Target, the tRNA adenosine(34) deaminase TadA from Buchnera aphidicola: MCIDNTQYTSDLNSKKDQLWMQYALILANHAKFNGEVPVGAVLVFDGYMIGSGFNCSIANHDPTAHAEIFALKEGGKILKNYRLKNTTLYVTLAPCIMCLGAIIHSRINRLVIGTRHTFQKEKEYDTTYIFKKLQNKIIVDQSFFLKKCTTLITNFFKNKRH

Starting design, a 94-residue minibinder: QPFEKLLKKLKKSGGKKRKVLKRAVINAIALLISEDDEDEEISLEELIEIISVDDDEGDVELFKKIIKRLARKNKNNKKAQEAIAALRKFLKSL

The two are predicted to dock like this:
Amino acid sequence: MCIDNTQYTSDLNSKKDQLWMQYALILANHAKFNGEVPVGAVLVFDGYMIGSGFNCSIANHDPTAHAEIFALKEGGKILKNYRLKNTTLYVTLAPCIMCLGAIIHSRINRLVIGTRHTFQKEKEYDTTYIFKKLQNKIIVDQSFFLKKCTTLITNFFKNKRH
Amino acid sequence: QPFEKLLKKLKKSGGKKRKVLKRAVINAIALLISEDDEDEEISLEELIEIISVDDDEGDVELFKKIIKRLARKNKNNKKAQEAIAALRKFLKSL
């Protein structure tokens, strides 16, 4: 079943969903303290976390060093498989087009997004069509923590660029 | 048990001892979170404490303190005590 709302008000995830998004938010704050765009991600298999990550693009000099990529890579090592069936990916910010591609290839079952609020340049990449196609194969849910995730990303970009 | 199967997968993953233990403790916390009205704020507090430690900075004493606290707070929960026992055995095996 797919919960299909781009900015919907479906408000309660399970307590475990809330835990994993809280963990992703903590990871996002680590990225923030390191001067990175504050994005965190957690990959869960059968109720257990098997991967996690936070944005390290600046520190690693690597344009692919996004939270989602780290979480998926770790999960693949634990499951010994690039197809990550029966997993849920929690991410504090809607994935960019690169990470959406990785998510599609990984065959995860469910994607939980903290906020879809992005800065203007990210909106120039039309991901709406890809998200709609994704929802035919992957359950896409909105996190209970929409407000916290939105505040974190907007406050980061309001502060002087570091 | 499913949690013990996870612990075996984590050990076989080849990660550093401290990272593997950190992952195991985090998943124990997740297992202990109930869908009913138990105190999830306490579990979040332990999670924040664990995550604040850098990957190579966590020591065994920190994780022992957290495990002890979890055992105390879940004294009357048989499934929790079983998970905690598995976690303690896992710690000794590392």

The site on the target spans a helical stretch from Lys15 to His30, a strand bearing Tyr48 and Met49, a helix carrying Glu74 and Ile78, and a C-terminal helix with Ile153 and Phe156. All structures and binding outcomes here are predicted, and none is measured. Each step is compared with the reference, the best design up to that point. Edits are always in the binder, and target residues are identified as such.

The first step is Leu47→Pro in helix 3, where leucine touches target Leu19 and Tyr23. It ranks far worse, and no reliable binding pose emerges. Proline lacks a backbone amide hydrogen and probably disrupts the helix.

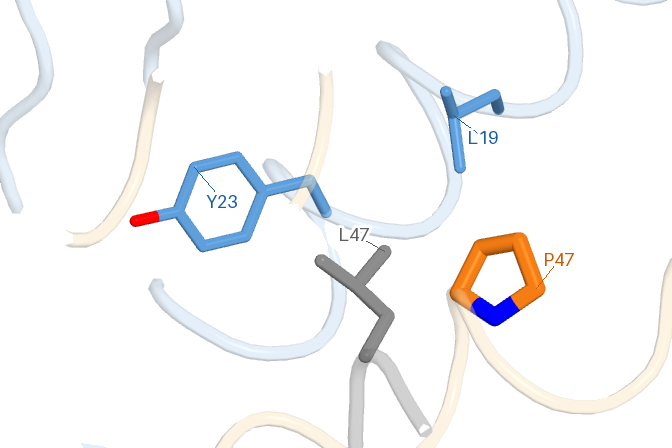
Leu47→Pro overlaid on the reference pose by target Leu19 and Tyr23, with the old side chain gray, the new one orange and target residues blue. These views use one predicted model apiece and draw its polar contacts as dashes; the description keeps to bonds found in a majority of the models.

Next comes Phe3→Leu/Leu10→Ala/Arg23→Phe. In helix 1, Phe3 meets target Tyr48 and Leu10 grazes target Ile78; in helix 2, Arg23 contacts target Met49 and forms a salt bridge with target Glu74. The predicted effect is negative. The helix 1 contacts persist, while Phe23 lies against target Met49 and Ile50 without the bridge. No single edit can be blamed.

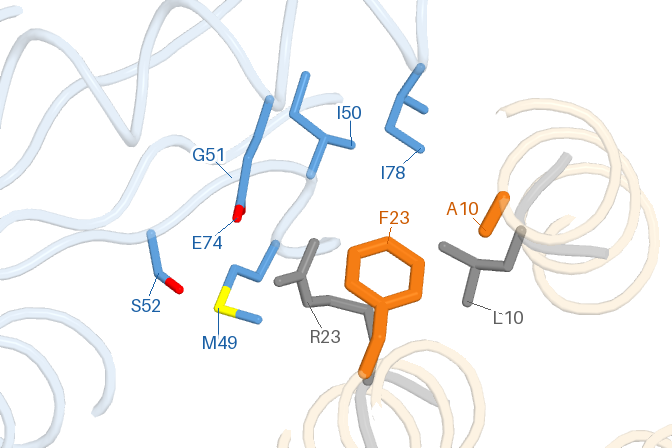
Arg23→Phe and Leu10→Ala near target Met49, Ile50, Glu74 and Ile78.

In Leu31→Ile/Ile33→Lys/Glu40→Asp, the loop residue Ile33 rests on target Leu19, while Leu31 and Glu40 only brush target Tyr48 and Lys15, respectively. The set is predicted to be harmless but is not kept. Ile31 engages target Tyr48 more fully, Asp40 has no lasting contact, and Lys33 still reaches target Leu19, plausibly through its aliphatic stem.

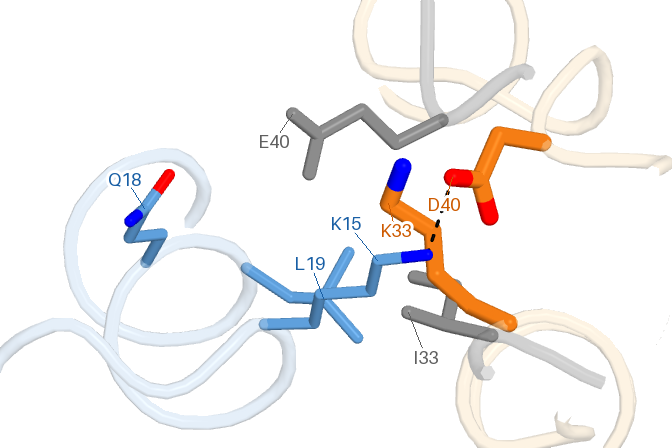
Ile33→Lys and Glu40→Asp near target Lys15, Gln18 and Leu19.

Ile33→Val alone shortens the side chain that meets target Leu19. The ranking hardly moves, so the reference stays. Valine preserves the contact, suggesting that the extra carbon is dispensable.

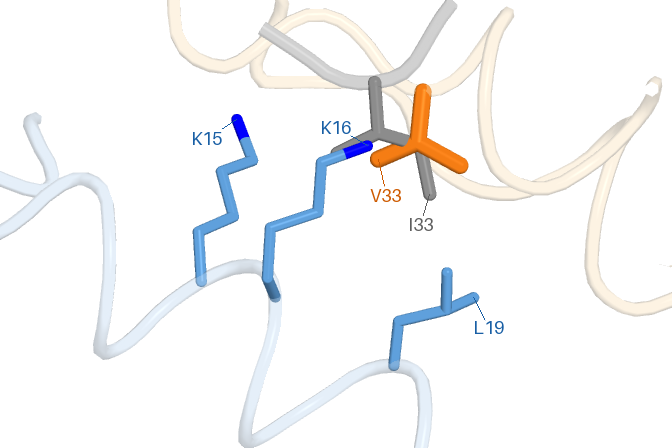
Ile33→Val beside target Lys15, Lys16 and Leu19.

Phe3→Asp/Leu31→Thr/Leu47→Phe replaces two residues facing target Tyr48 and the leucine that spans target Leu19 and Tyr23. This combination is expected to hurt. Asp3 makes only a backbone hydrogen bond to target Tyr48, Thr31 remains marginal, and Phe47 keeps target Leu19 but loses Tyr23. Reduced nonpolar contact with the two tyrosines may be responsible.

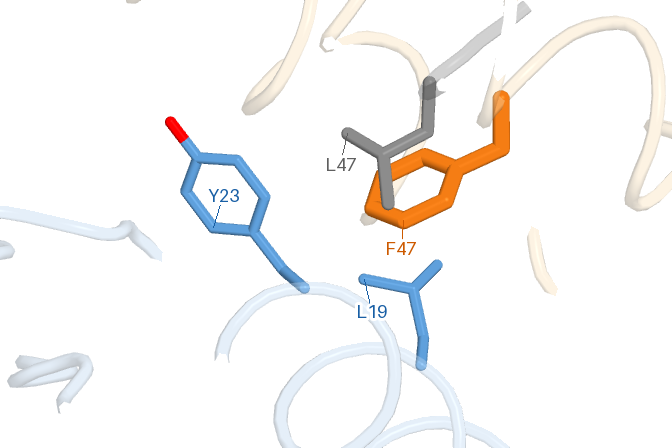
Leu47→Phe beside target Leu19 and Tyr23.

Arg23→Ile changes the residue that touches target Met49 and pairs with target Glu74. It ranks better and becomes the reference. Ile23 gives up the salt bridge and contacts target Met49 and Ile78. Helix 1 also gains contacts, through Pro2 and the Phe3 backbone with target Tyr48, and through Leu10 with target Ile78. A compact hydrophobic group probably suits this patch better than a long arginine or the ring tried earlier.

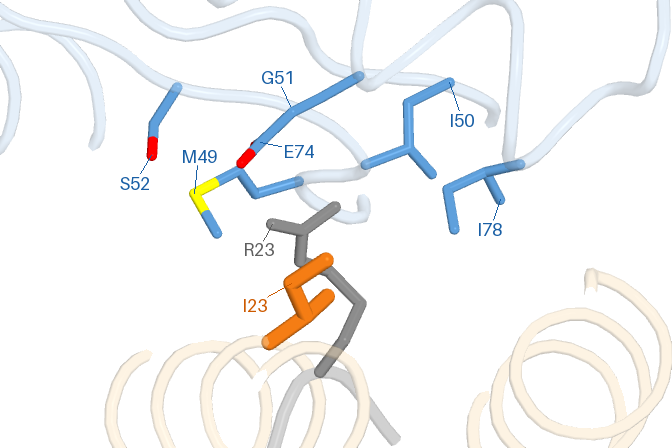
Arg23→Ile among target Met49, Ile50, Glu74 and Ile78.

Ala30→Gly removes a helix 2 methyl group that sits against target Trp20. The predicted effect is neutral, and alanine stays. Gly30 only skims target Lys16 and Leu19, while binder Leu44 gains target Gln22. The methyl contact appears to be worth little, or is offset.

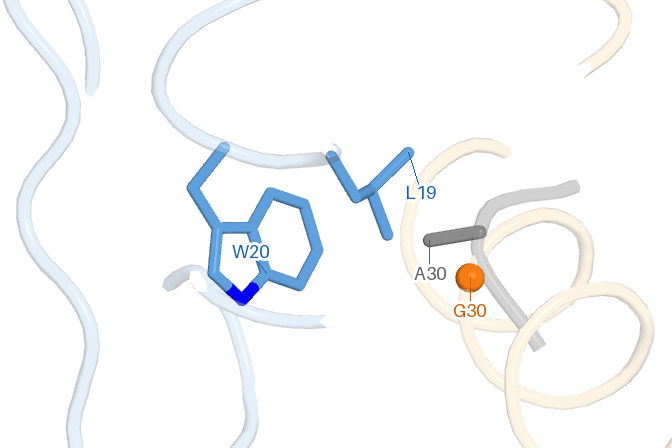
Ala30→Gly near target Leu19 and Trp20.

Leu47→Trp enlarges a residue that now touches target Tyr23 and Ile26. The variant ranks about level and is not adopted. Trp47 contacts target Leu19, Trp20 and Tyr23 and hydrogen-bonds to target Gln22, but leaves target Ile26. There seems to be room for a large ring, with no net benefit.

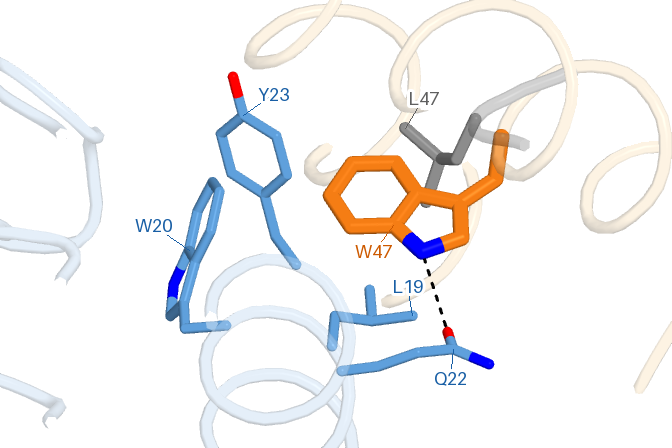
Leu47→Trp by target Leu19, Trp20, Gln22 and Tyr23, with the old binder overlaid on the new pose.

Gly15→Phe/Ala30→Gln/Glu40→Gln alters a loop glycine with no stable target contact, the alanine on target Trp20, and the glutamate that grazes target Lys15. The trio is expected to help and is carried forward. Phe15 lies against target Glu74, Lys77 and Ile78. Gln30 retains target Trp20 and hydrogen-bonds to the backbone of target Leu19, while Gln40 makes no persistent contact. Elsewhere, binder Glu35 gains a salt bridge to target Lys15, and Leu44 reaches target Gln22 and Ile153. Both the added ring and the hydrogen bond could contribute, but neither is tested alone.

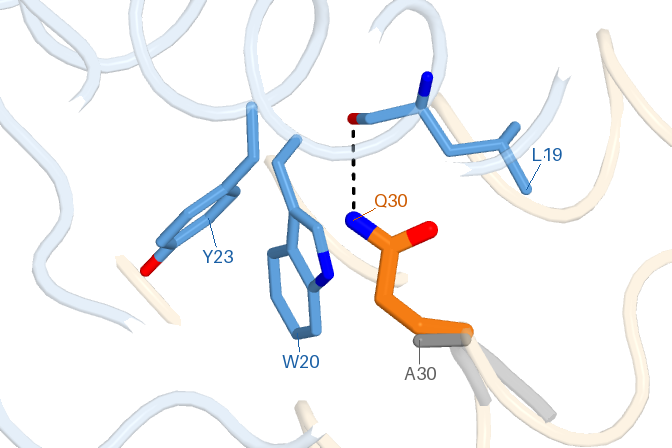
Ala30→Gln beside target Leu19, Trp20 and Tyr23.

Ser43→Ala edits a helix 3 residue that has no regular contact with the target. It is predicted to be very harmful, and the binder takes a different pose. Ala43 makes no stable contact either, so the contacts do not explain the result. The serine hydroxyl may support the binder's own structure.

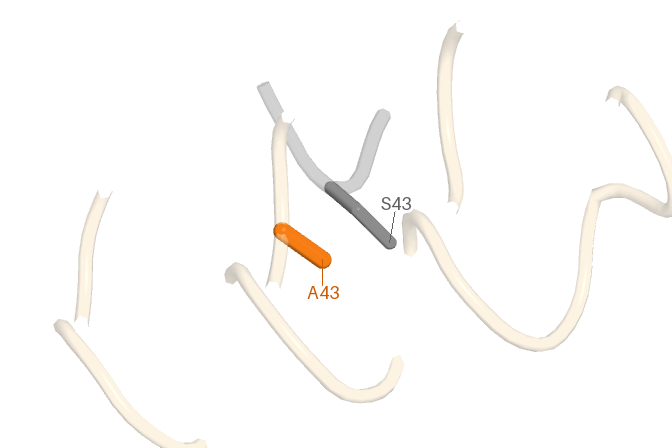
Ser43→Ala, with the old binder overlaid on the new pose and no target residue close enough to draw.

In Leu10→Lys/Lys19→Arg/Ile48→Asn, Leu10 touches target Ile78, Lys19 in helix 2 forms a salt bridge with target Glu74, and Ile48 in helix 3 meets target Phe156 and Phe157. The variant ranks worse. Lys10 keeps its contact, and Arg19 keeps the bridge while adding a hydrogen bond to target Ser52. Asn48 leaves both phenylalanines for target Ile26, and binder Lys12, Ser13 and Leu44 also lose contacts. A polar amide may suit the aromatic patch poorly, though that edit is not isolated.

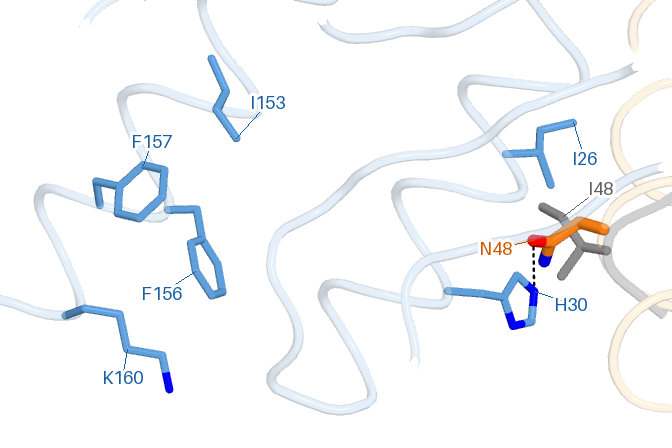
Ile48→Asn near target Ile26, Phe156 and Phe157.

Phe3→Arg/Phe15→Asn/Glu45→Asn replaces the ring on target Tyr48, the ring on target Glu74, Lys77 and Ile78, and a glutamate touching target Phe156. The predicted effect is strongly negative, with no credible pose. Removing two aromatic contacts at once is a plausible cause.

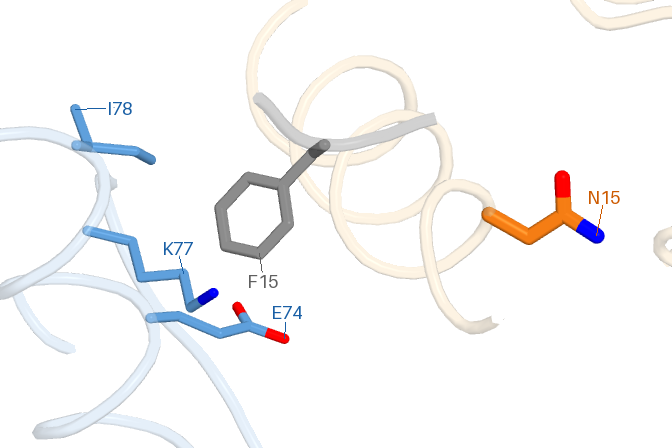
Phe15→Asn overlaid on the reference pose by target Glu74, Lys77 and Ile78.

Asn27→His/Glu35→Tyr/Leu47→Thr involves all of helix 2, the following loop and helix 3. Asn27 contacts target Tyr48 and Met49 and hydrogen-bonds to the latter's backbone, Glu35 pairs with target Lys15, and Leu47 touches target Tyr23 and Ile26. The set is expected to hurt badly, and the binder cannot be placed with confidence. Two polar interactions and a hydrophobic contact are put at risk together, so the cause is unresolved.

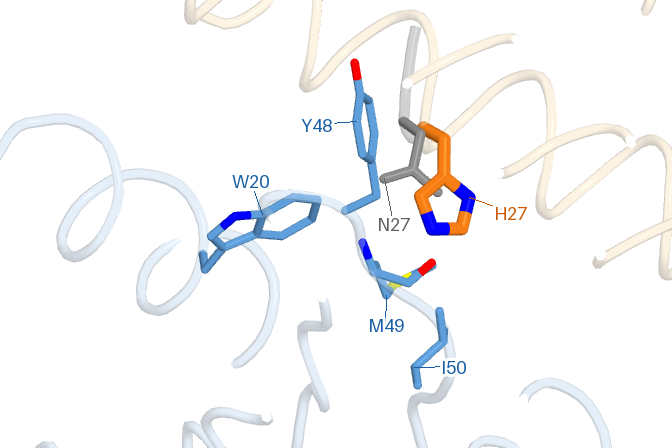
Asn27→His overlaid on the reference pose near target Trp20, Tyr48 and Met49.

Ile26→Tyr changes the helix 2 residue lying between target Tyr23 and Met49. It ranks far worse. Tyr26 retains only target Met49. Helix 3 gains some contacts, but binder Ser13 loses target Ile78, and the Gln30 hydrogen bond and Glu35 salt bridge disappear. The ring is probably too bulky and shifts the binder.

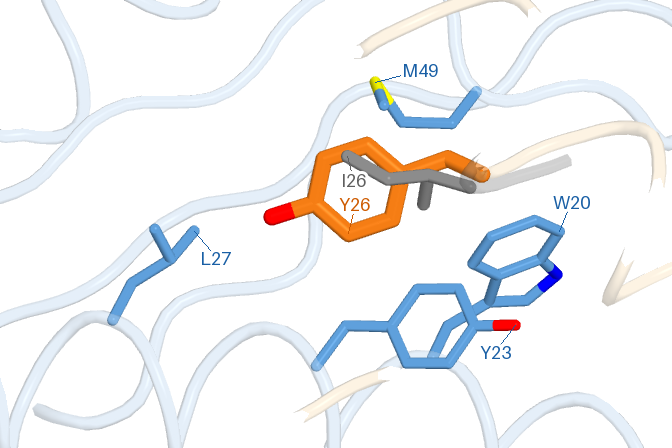
Ile26→Tyr among target Trp20, Tyr23, Leu27 and Met49.

Lys19→Leu removes the charge that pairs with target Glu74. The edit is predicted to be highly harmful. Leu19 still touches that glutamate but cannot form a salt bridge, and the bridge from binder Glu35 to target Lys15 also goes. Unlike Arg23 earlier, this lysine may be the carboxylate's only charged partner on the binder.

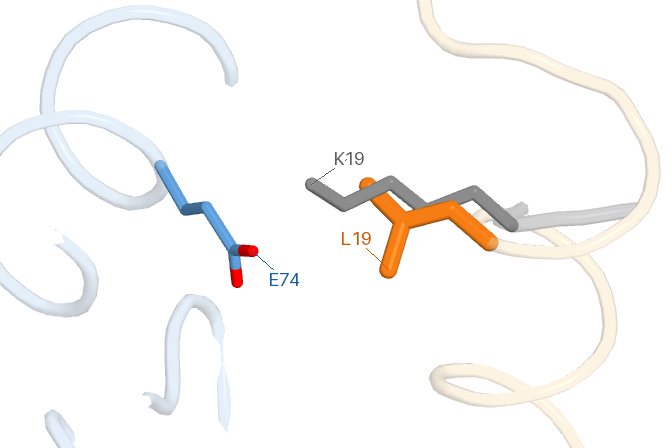
Lys19→Leu beside target Glu74.

Leu44→Ile reshapes a helix 3 residue that contacts target Gln22, Ile26, Leu152, Ile153 and Phe156. The predicted effect is positive, and the edit is kept. Ile44 holds all of these except target Ile26. The contacts do not account for the gain, although the β-branched shape may fit more snugly.

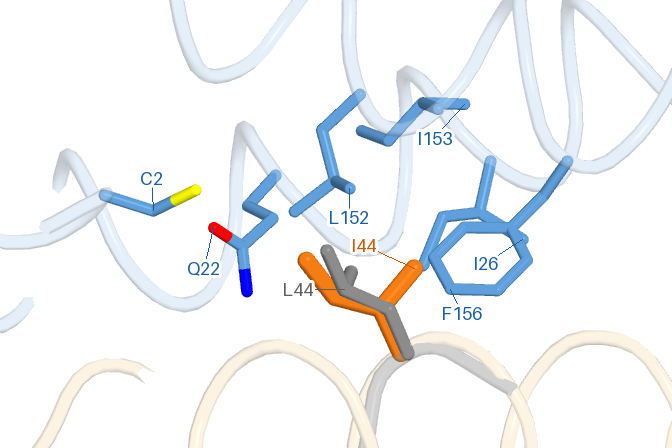
Leu44→Ile among target Gln22, Ile26, Leu152, Ile153 and Phe156.

The best design combines Gly15→Phe/Arg23→Ile/Ala30→Gln/Glu40→Gln/Leu44→Ile. It ranks far better than the start, and its interface is predicted with confidence.

Final design: QPFEKLLKKLKKSGFKKRKVLKIAVINAIQLLISEDDEDQEISIEELIEIISVDDDEGDVELFKKIIKRLARKNKNNKKAQEAIAALRKFLKSL

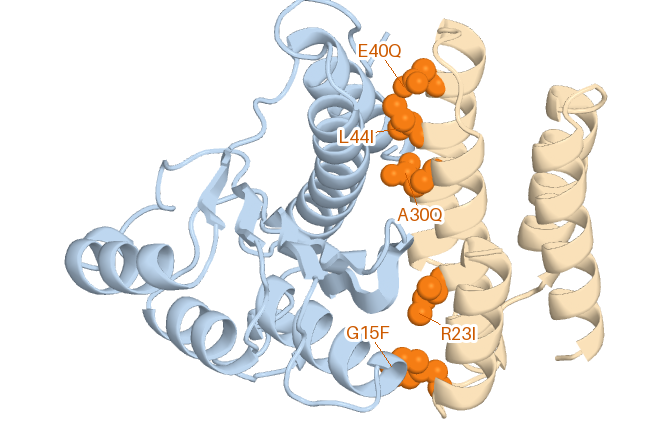
The final complex, with the target pale blue, the binder pale orange and side chains that differ from the start as orange spheres.

For this target, the predictions favor a broad hydrophobic interface with a few well-placed polar groups. Single edits support compact isoleucines at binder positions 23 and 26 around target Met49, another at 44 against the target's C-terminal helix, a positive charge at 19 for target Glu74, and serine at 43. Position 47 accepts leucine or tryptophan against target Tyr23, and position 33 accepts isoleucine or valine against target Leu19.

Combined edits give weaker support to aromatic rings at binder positions 3 and 15, facing target Tyr48 and Ile78, and to a hydrophobic residue at 48 for target Phe156 and Phe157. The same caution applies to Asn27 and Gln30, whose amides bond to the target backbone, and to Glu35 opposite target Lys15. The predictions argue against proline at 47, a bulky ring at 26, an uncharged residue at 19, alanine at 43, and making several hydrophobic contact residues polar at once.